# Mutating a nanobody against ribosome-binding factor A

The starting design was a 119-residue nanobody directed at bacterial ribosome-binding factor A. Structures and outcomes alike were computed by prediction, and nothing was measured.

Target: MPKEYSRSQRVVEQIRRELAELIRLEVKDPRVGFITLTDVEISPDYAHAKVFFTSMTGEESVPEILQGLRRASGFLRRELGRRVRIHTTPELHFHYDRSVEEGSRLSRLIDDAVREDEIRHRDDDN

Starting nanobody: EVQLVESGGGVVQPGGSLRLSCAASGSITSDNNRAWYRQAPGKQRELVALINLIGFTWSADSVKGRFTISRVNAKDTVYLQMNSLRPEDTALYYCYMQQQKGLLISDYWGQGTLVTVSS

Co-folded model of the target and the binder:
Amino acid sequence: MPKEYSRSQRVVEQIRRELAELIRLEVKDPRVGFITLTDVEISPDYAHAKVFFTSMTGEESVPEILQGLRRASGFLRRELGRRVRIHTTPELHFHYDRSVEEGSRLSRLIDDAVREDEIRHRDDDN
Amino acid sequence: EVQLVESGGGVVQPGGSLRLSCAASGSITSDNNRAWYRQAPGKQRELVALINLIGFTWSADSVKGRFTISRVNAKDTVYLQMNSLRPEDTALYYCYMQQQKGLLISDYWGQGTLVTVSS
């Protein structure tokens, strides 16, 4: 039986899209002007949303970014409620997404180790 | 698919000014952030200035008040106006674009343009 888009899946997708647009275009706080949403997870009862983000200004800016997001959270919830028109607008919980930076760092470490190993083997063959 | 071409680097005396330009071409979306990074000899590459799609700017404390980033979207070009240059601003300056297309985030780098501040 093919899976159909449930009402909850449609609402989750709409929330993700609308929240990303709100943060990008409507939050007039420079502290959050350079973040990108990487994922949004919404609890089954729609009471809570985990919002993951990364930032061009790096991890050291995260405390300042979170202050800006917390200050904007009331505005974000109100506008989200208007745009998605759901009975319960979720409380927003913002989390820095380290997986993008961690993945890039690990990939560099692996690439460096492979290169060193290739160099040693090539020299030995000579 | 996106190419970035920097220009405007050169040699200048302390206290002088330079304007860097970075023209982008290719498959450019409107949802892009532009930036300038720099790398001085023996140091790690550092972010210098950012400008987002709606025009908010950010600059590093070391250059705040002296450097100004701007963009002209009709030309897909960003500029870095560097005033009151100091010897510690000597570096290879890189143009950068972060472009979002749906959920995909793509990073593009220019080749770099050298700025030397010396007497």

Numbering is sequential along each chain. The binder's Leu50, Asn52 and Trp58 gathered around target Phe34, with Asn52 also hydrogen-bonding to the target's Gly33 backbone. Binder Asn33, Leu50 and Tyr96 met target Met56. Nearby, binder Phe56 covered the target's Lys28–Pro30 loop, Ile105 rested on target Thr36, and Asp31 formed a salt bridge with target Arg24.

Each trial mutated the incumbent, meaning the best design so far. All mutations are in the binder.

## Trial 1

Ile54, which grazed target Leu25 and Lys28, went to Pro, and Tyr96, against target Met56, went to Phe. The complex was predicted to form about as readily, so the starting design stayed. Pro54 only brushed target Arg24, while Phe96 kept the Met56 contact, suggesting that the tyrosine hydroxyl mattered little.

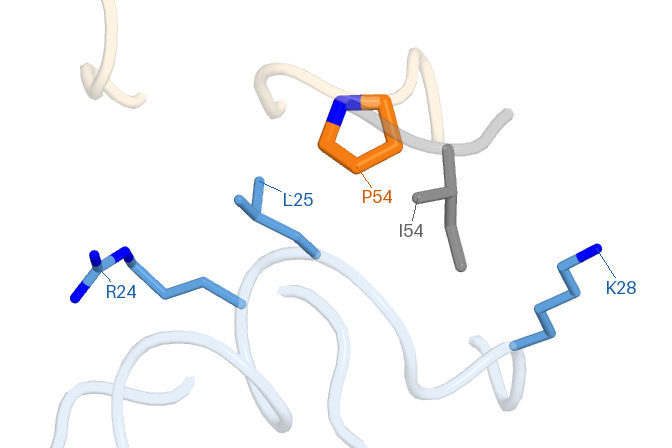
Ile54 to Pro near target Arg24, Leu25 and Lys28, with the old side chain gray, the new one orange and target residues blue. Only one of the repeated predictions is pictured each time, with dashes for its possible hydrogen bonds; a bond that most other predictions lack is treated as absent in the text.

## Trial 2

Leu50 to Ile altered a residue lying on target Phe34 and Met56, and Gln100 to Tyr altered one skimming target Thr36. The variant's predicted binding outperformed the incumbent's, and both mutations were carried forward. Ile50 kept the same partners. Tyr100 leaned on target Arg24 and hydrogen-bonded to Thr36, plausibly because a tyrosine offers both a flat face for arginine and a polar tip.

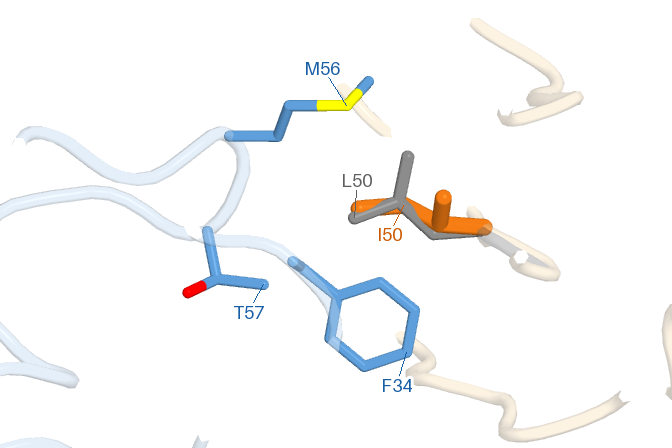
Leu50 to Ile by target Phe34, Met56 and Thr57, with the old binder laid onto the new pose.

## Trial 3

Ile50, against target Phe34 and Met56, went back to Leu. The predicted affinity roughly equalled the incumbent's, so Ile stayed. Leucine made the same contacts, which points to Tyr100 as the source of the preceding gain.

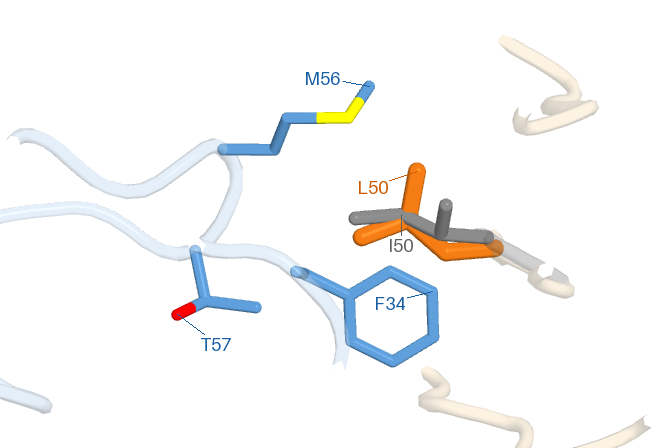
Ile50 to Leu by target Phe34, Met56 and Thr57.

## Trial 4

Ser30, which had no stable target contact, went to Asn. The complex was predicted to form about as readily, and Ser stayed. Asn30 found no partner either. The pose shifted and binder Arg45 left the like-charged target Arg115, without evident benefit.

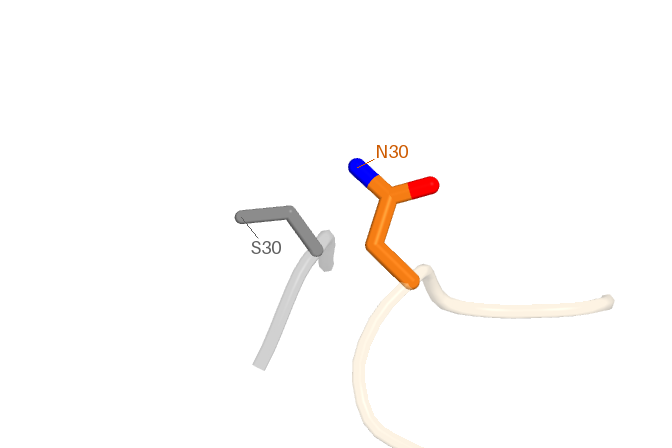
Ser30 to Asn, with no target residue close enough to draw.

## Trial 5

Leu53, on target Arg24 and Leu25, went to Phe, and Leu103, on target Arg16 and Arg17, went to Met. The pair was expected to make the complex form less readily and was dropped. Both new residues kept the old partners, so the contacts do not explain the decline or assign it to either mutation.

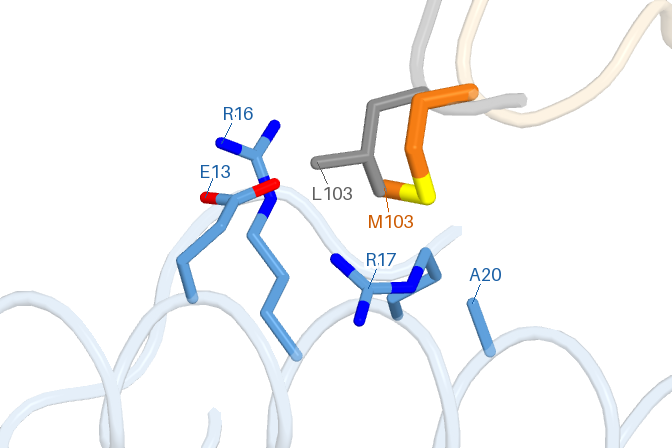
Leu103 to Met by target Glu13, Arg16, Arg17 and Ala20.

## Trial 6

Ile51 to Leu changed a residue that only grazed target Phe34. Modelled binding fell far below the incumbent's, so Ile stayed. Leu51 had no lasting target contact, the pose moved, and binder Asp31 and Leu103 lost their packing against target Arg24 and Arg16, respectively. Position 51 usually faces a nanobody's core, so isoleucine's branching may support the CDR2 loop.

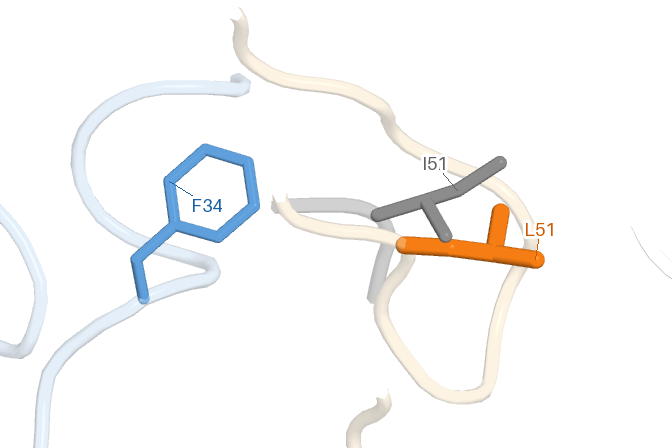
Ile51 to Leu near target Phe34.

## Trial 7

Ile50, nestled against target Phe34 and Met56, went to Tyr. Predicted affinity trailed the incumbent's by a wide margin, and Ile stayed. The model could not place the variant with confidence. A site that accepted both Ile and Leu probably lacked room for a hydroxyl-bearing ring.

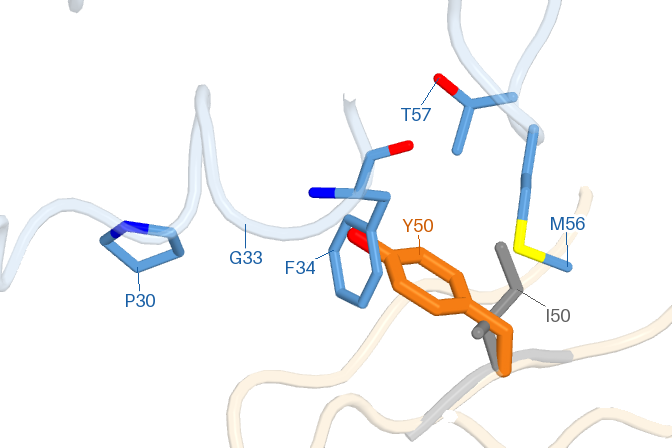
Ile50 to Tyr by target Gly33, Phe34 and Met56, with the variant laid onto the earlier pose.

## Trial 8

Ile50 to Leu, at target Phe34 and Met56, was paired with Gly102 to Ser, at the fringe of target Arg24. The complex was predicted to form about as readily, and neither was kept. Leu50 again held both partners, while Ser102 merely brushed target Arg17.

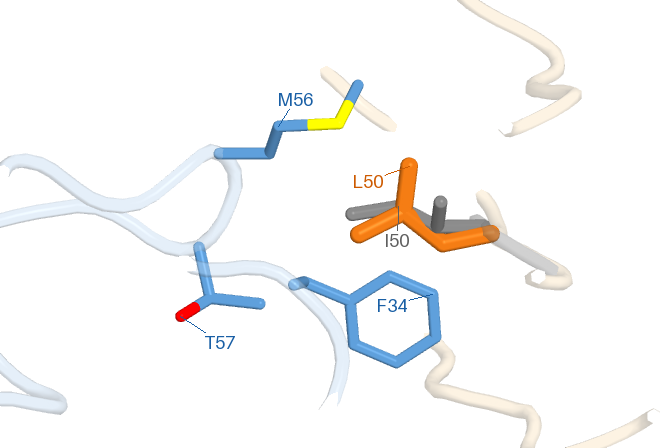
Ile50 to Leu against target Phe34, Met56 and Thr57.

## Trial 9

Binder Asn33, which touched only target Met56, went to Phe. The complex was predicted to form more readily, and this became the incumbent. The ring reached target Gly33, Phe34, Ile35 and Met56, probably covering a hydrophobic patch that the small amide had left open.

Binder Asn32, Ile54 and Gln98 also gained contacts with target Arg24, Leu25 and Thr36, respectively. The gain came despite losing Asp31's salt bridge and Tyr100's hydrogen bond to target Thr36.

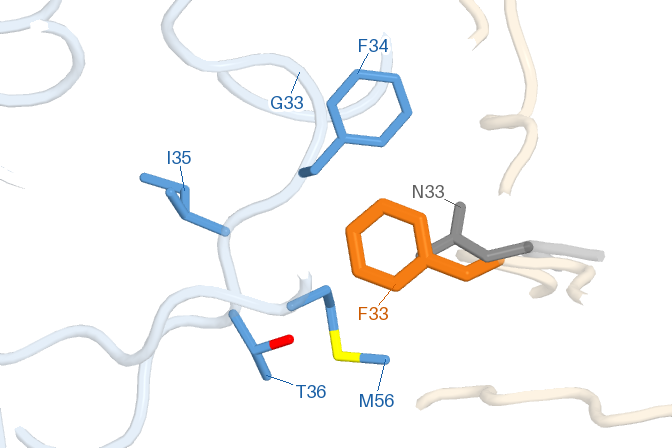
Asn33 to Phe by target Gly33, Phe34, Ile35 and Met56.

## Trial 10

Tyr100 went to Gln and Leu103 to Met. The tyrosine had touched target Ala20, Arg24 and Thr36 and hydrogen-bonded to the Leu37 backbone; the leucine had lain along target Glu13, Arg16 and Arg17. Predicted binding paralleled the incumbent's, which stayed. Gln100 kept only the hydrogen bond, while Met103 met target Arg16 and Leu37 through Asp39. Those contacts may have compensated, or the ring may have mattered less with binder Phe33 present.

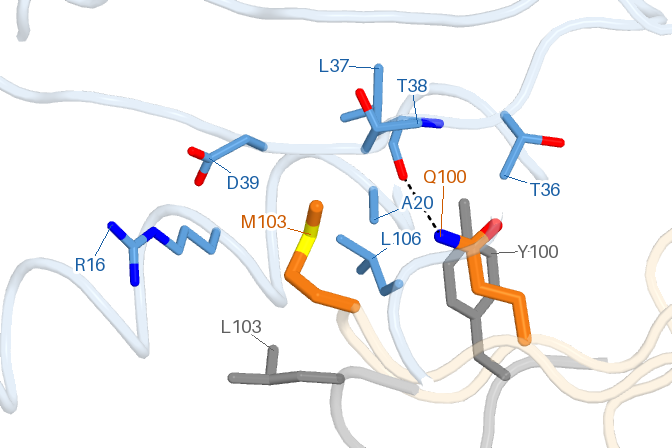
Tyr100 to Gln and Leu103 to Met by target Arg16, Ala20 and Thr36 through Asp39.

## Trial 11

Binder Phe33, spanning target Gly33 through Ile35 and Met56, went to Gln, and Leu103, along target Glu13, Arg16 and Arg17, went to His. The expected affinity was far below the incumbent's, and both were dropped. Gln33 retained only target Met56, and His103 only target Arg17, with a hydrogen bond. The pose shifted, restoring Asp31's salt bridge but pulling Tyr100 off target Ala20 and Thr36. Losing the ring probably hurt, though His103 may share responsibility.

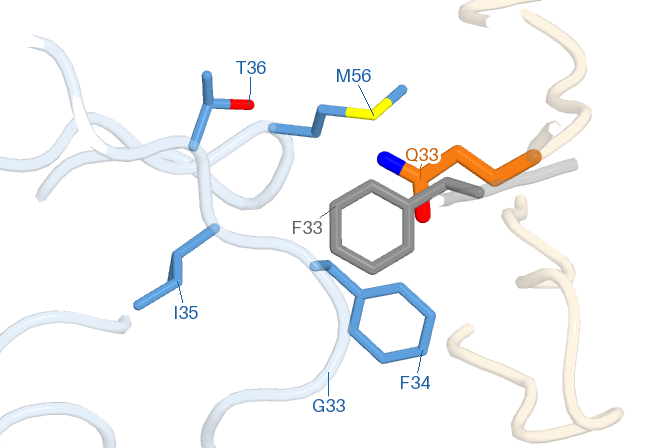
Phe33 to Gln by target Gly33, Phe34, Ile35 and Met56.

## Trial 12

Ile50, on target Phe34 and Met56, went to Val, and Ile51, at the edge of target Phe34, went to Leu. The complex was predicted to form far less readily, so the incumbent stayed. No reliable pose emerged. Leu51 had already been damaging alone, so valine could not be judged separately.

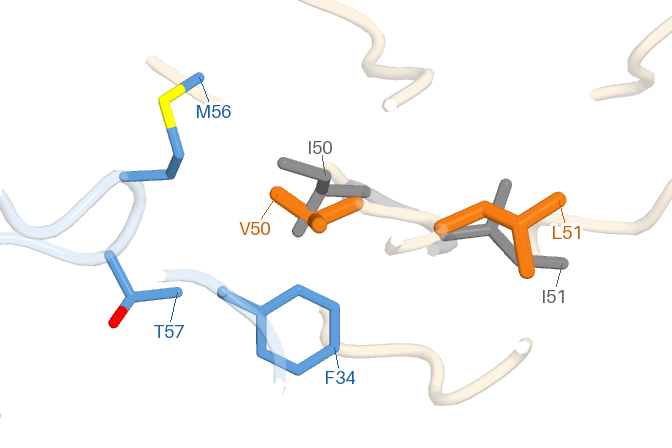
Ile50 to Val and Ile51 to Leu near target Phe34, Met56 and Thr57, with the variant laid onto the earlier pose.

## Trial 13

Leu53, on target Leu25, went to Tyr, and Leu103, along target Glu13, Arg16 and Arg17, went to Gly. The variant was expected to form the complex about as readily and was not kept. Tyr53 stayed on Leu25, while Gly103 retained only the position's backbone hydrogen bond to Arg16. Binder Tyr100 also lost target Thr36 and Leu37. The leucine at 103 seemed dispensable, unless Tyr53 offset its loss.

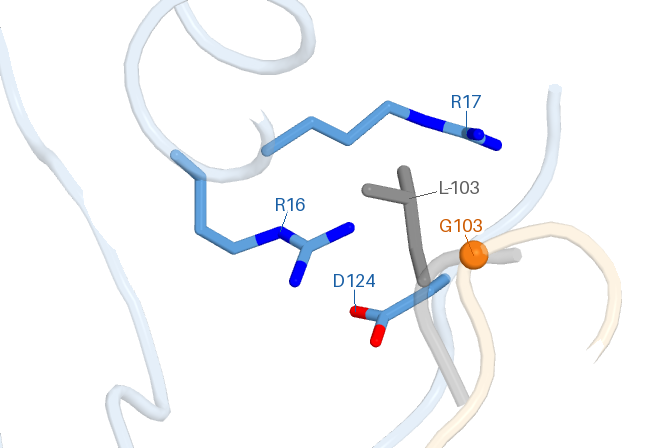
Leu103 to Gly near target Arg16 and Arg17, with the old binder laid onto the new pose.

## Trial 14

Leu103, against target Glu13, Arg16 and Arg17, went to Met alone. Modelled binding matched the incumbent's, so Leu stayed. Met103 lost Arg17 but kept the other partners and the backbone hydrogen bond. This hints that Phe53 caused the decline in trial 5, although the background differed.

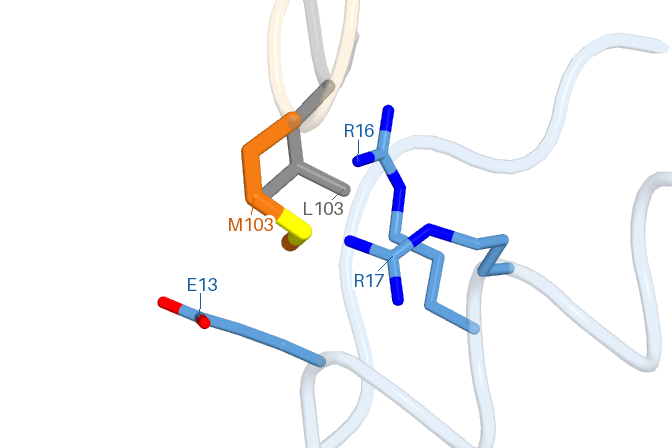
Leu103 to Met by target Glu13, Arg16 and Arg17.

## Trial 15

Asp31, by then only skimming target Arg24, went to Ser, and Leu53, on target Leu25, went to Pro. Predicted affinity exceeded the incumbent's, and both were carried forward. Ser31 made a backbone hydrogen bond with Arg24, and Pro53 touched Arg24 as well as Leu25. Binder Phe33 and Gln98 also engaged that arginine, while Asn32 let go. Smaller residues may have let it settle closer, and proline may have stiffened CDR2, but neither mutation was tested alone.

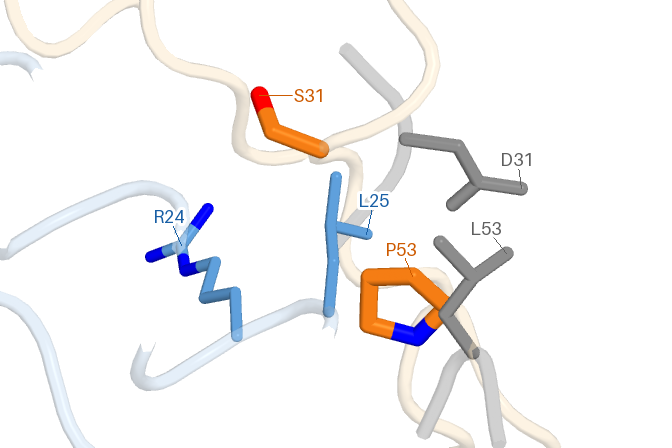
Asp31 to Ser and Leu53 to Pro by target Arg24 and Leu25.

## Trial 16

Ser30, grazing target Leu25, went to Ile, and binder Phe56, covering target Lys28 through Pro30 and Phe34, went to Leu. The complex was predicted to form about as readily, so neither was kept. Ile30 settled against Leu25, while Leu56 retained only Lys28. A gain and a loss may have cancelled.

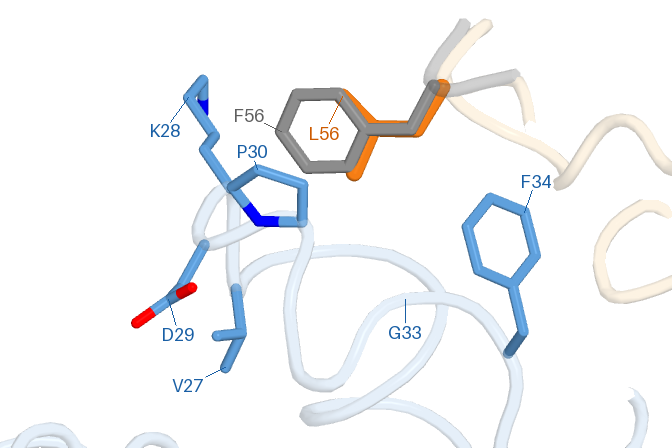
Phe56 to Leu by target Lys28, Asp29, Pro30 and Phe34.

## Trial 17

Trp58, against target Phe34 and Thr57, went to Asp. The complex was expected to form far less readily, and Trp stayed. Asp58 touched the same residues, but a small charged group is probably a poor substitute for an indole beside phenylalanine. Binder Leu103 also lost its packing on target Arg16.

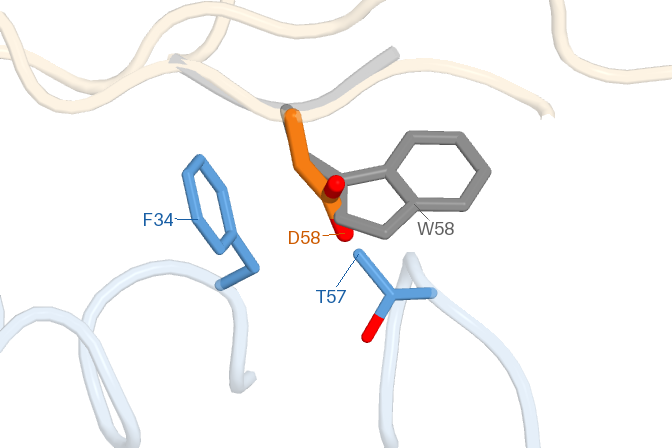
Trp58 to Asp by target Phe34 and Thr57.

## The final design and what the target wants

The best design came from trial 15, carrying Ser31, Phe33, Ile50, Pro53 and Tyr100. Its predicted binding was far better than the start's, with a confidently modelled interface.

Final nanobody: EVQLVESGGGVVQPGGSLRLSCAASGSITSSNFRAWYRQAPGKQRELVAIINPIGFTWSADSVKGRFTISRVNAKDTVYLQMNSLRPEDTALYYCYMQQYKGLLISDYWGQGTLVTVSS

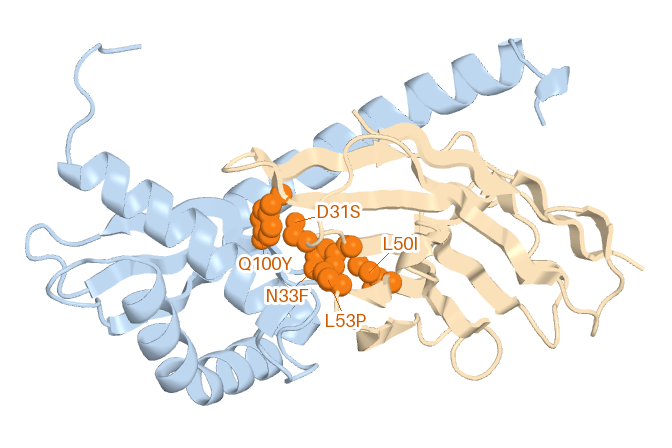
The final complex, with the target pale blue, the binder pale orange and side chains that differ from the start as orange spheres.

The predictions favor hydrophobic cover for target Phe34 and Met56: Phe at binder position 33, Ile or Leu at 50, and Trp at 58, with Ile51 preserved behind them. Around target Arg24, Leu25 and Thr36, they favor Ser31 and Pro53 together, alongside Gln98's hydrogen bonds and Tyr100, whose advantage was clearest before Phe33 arrived. The starting salt bridge appeared expendable, and binder positions 30 and 103 looked fairly tolerant.

The predictions argue against Tyr at 50, Leu at 51 and Asp at 58, and, less certainly, against a polar amide at 33.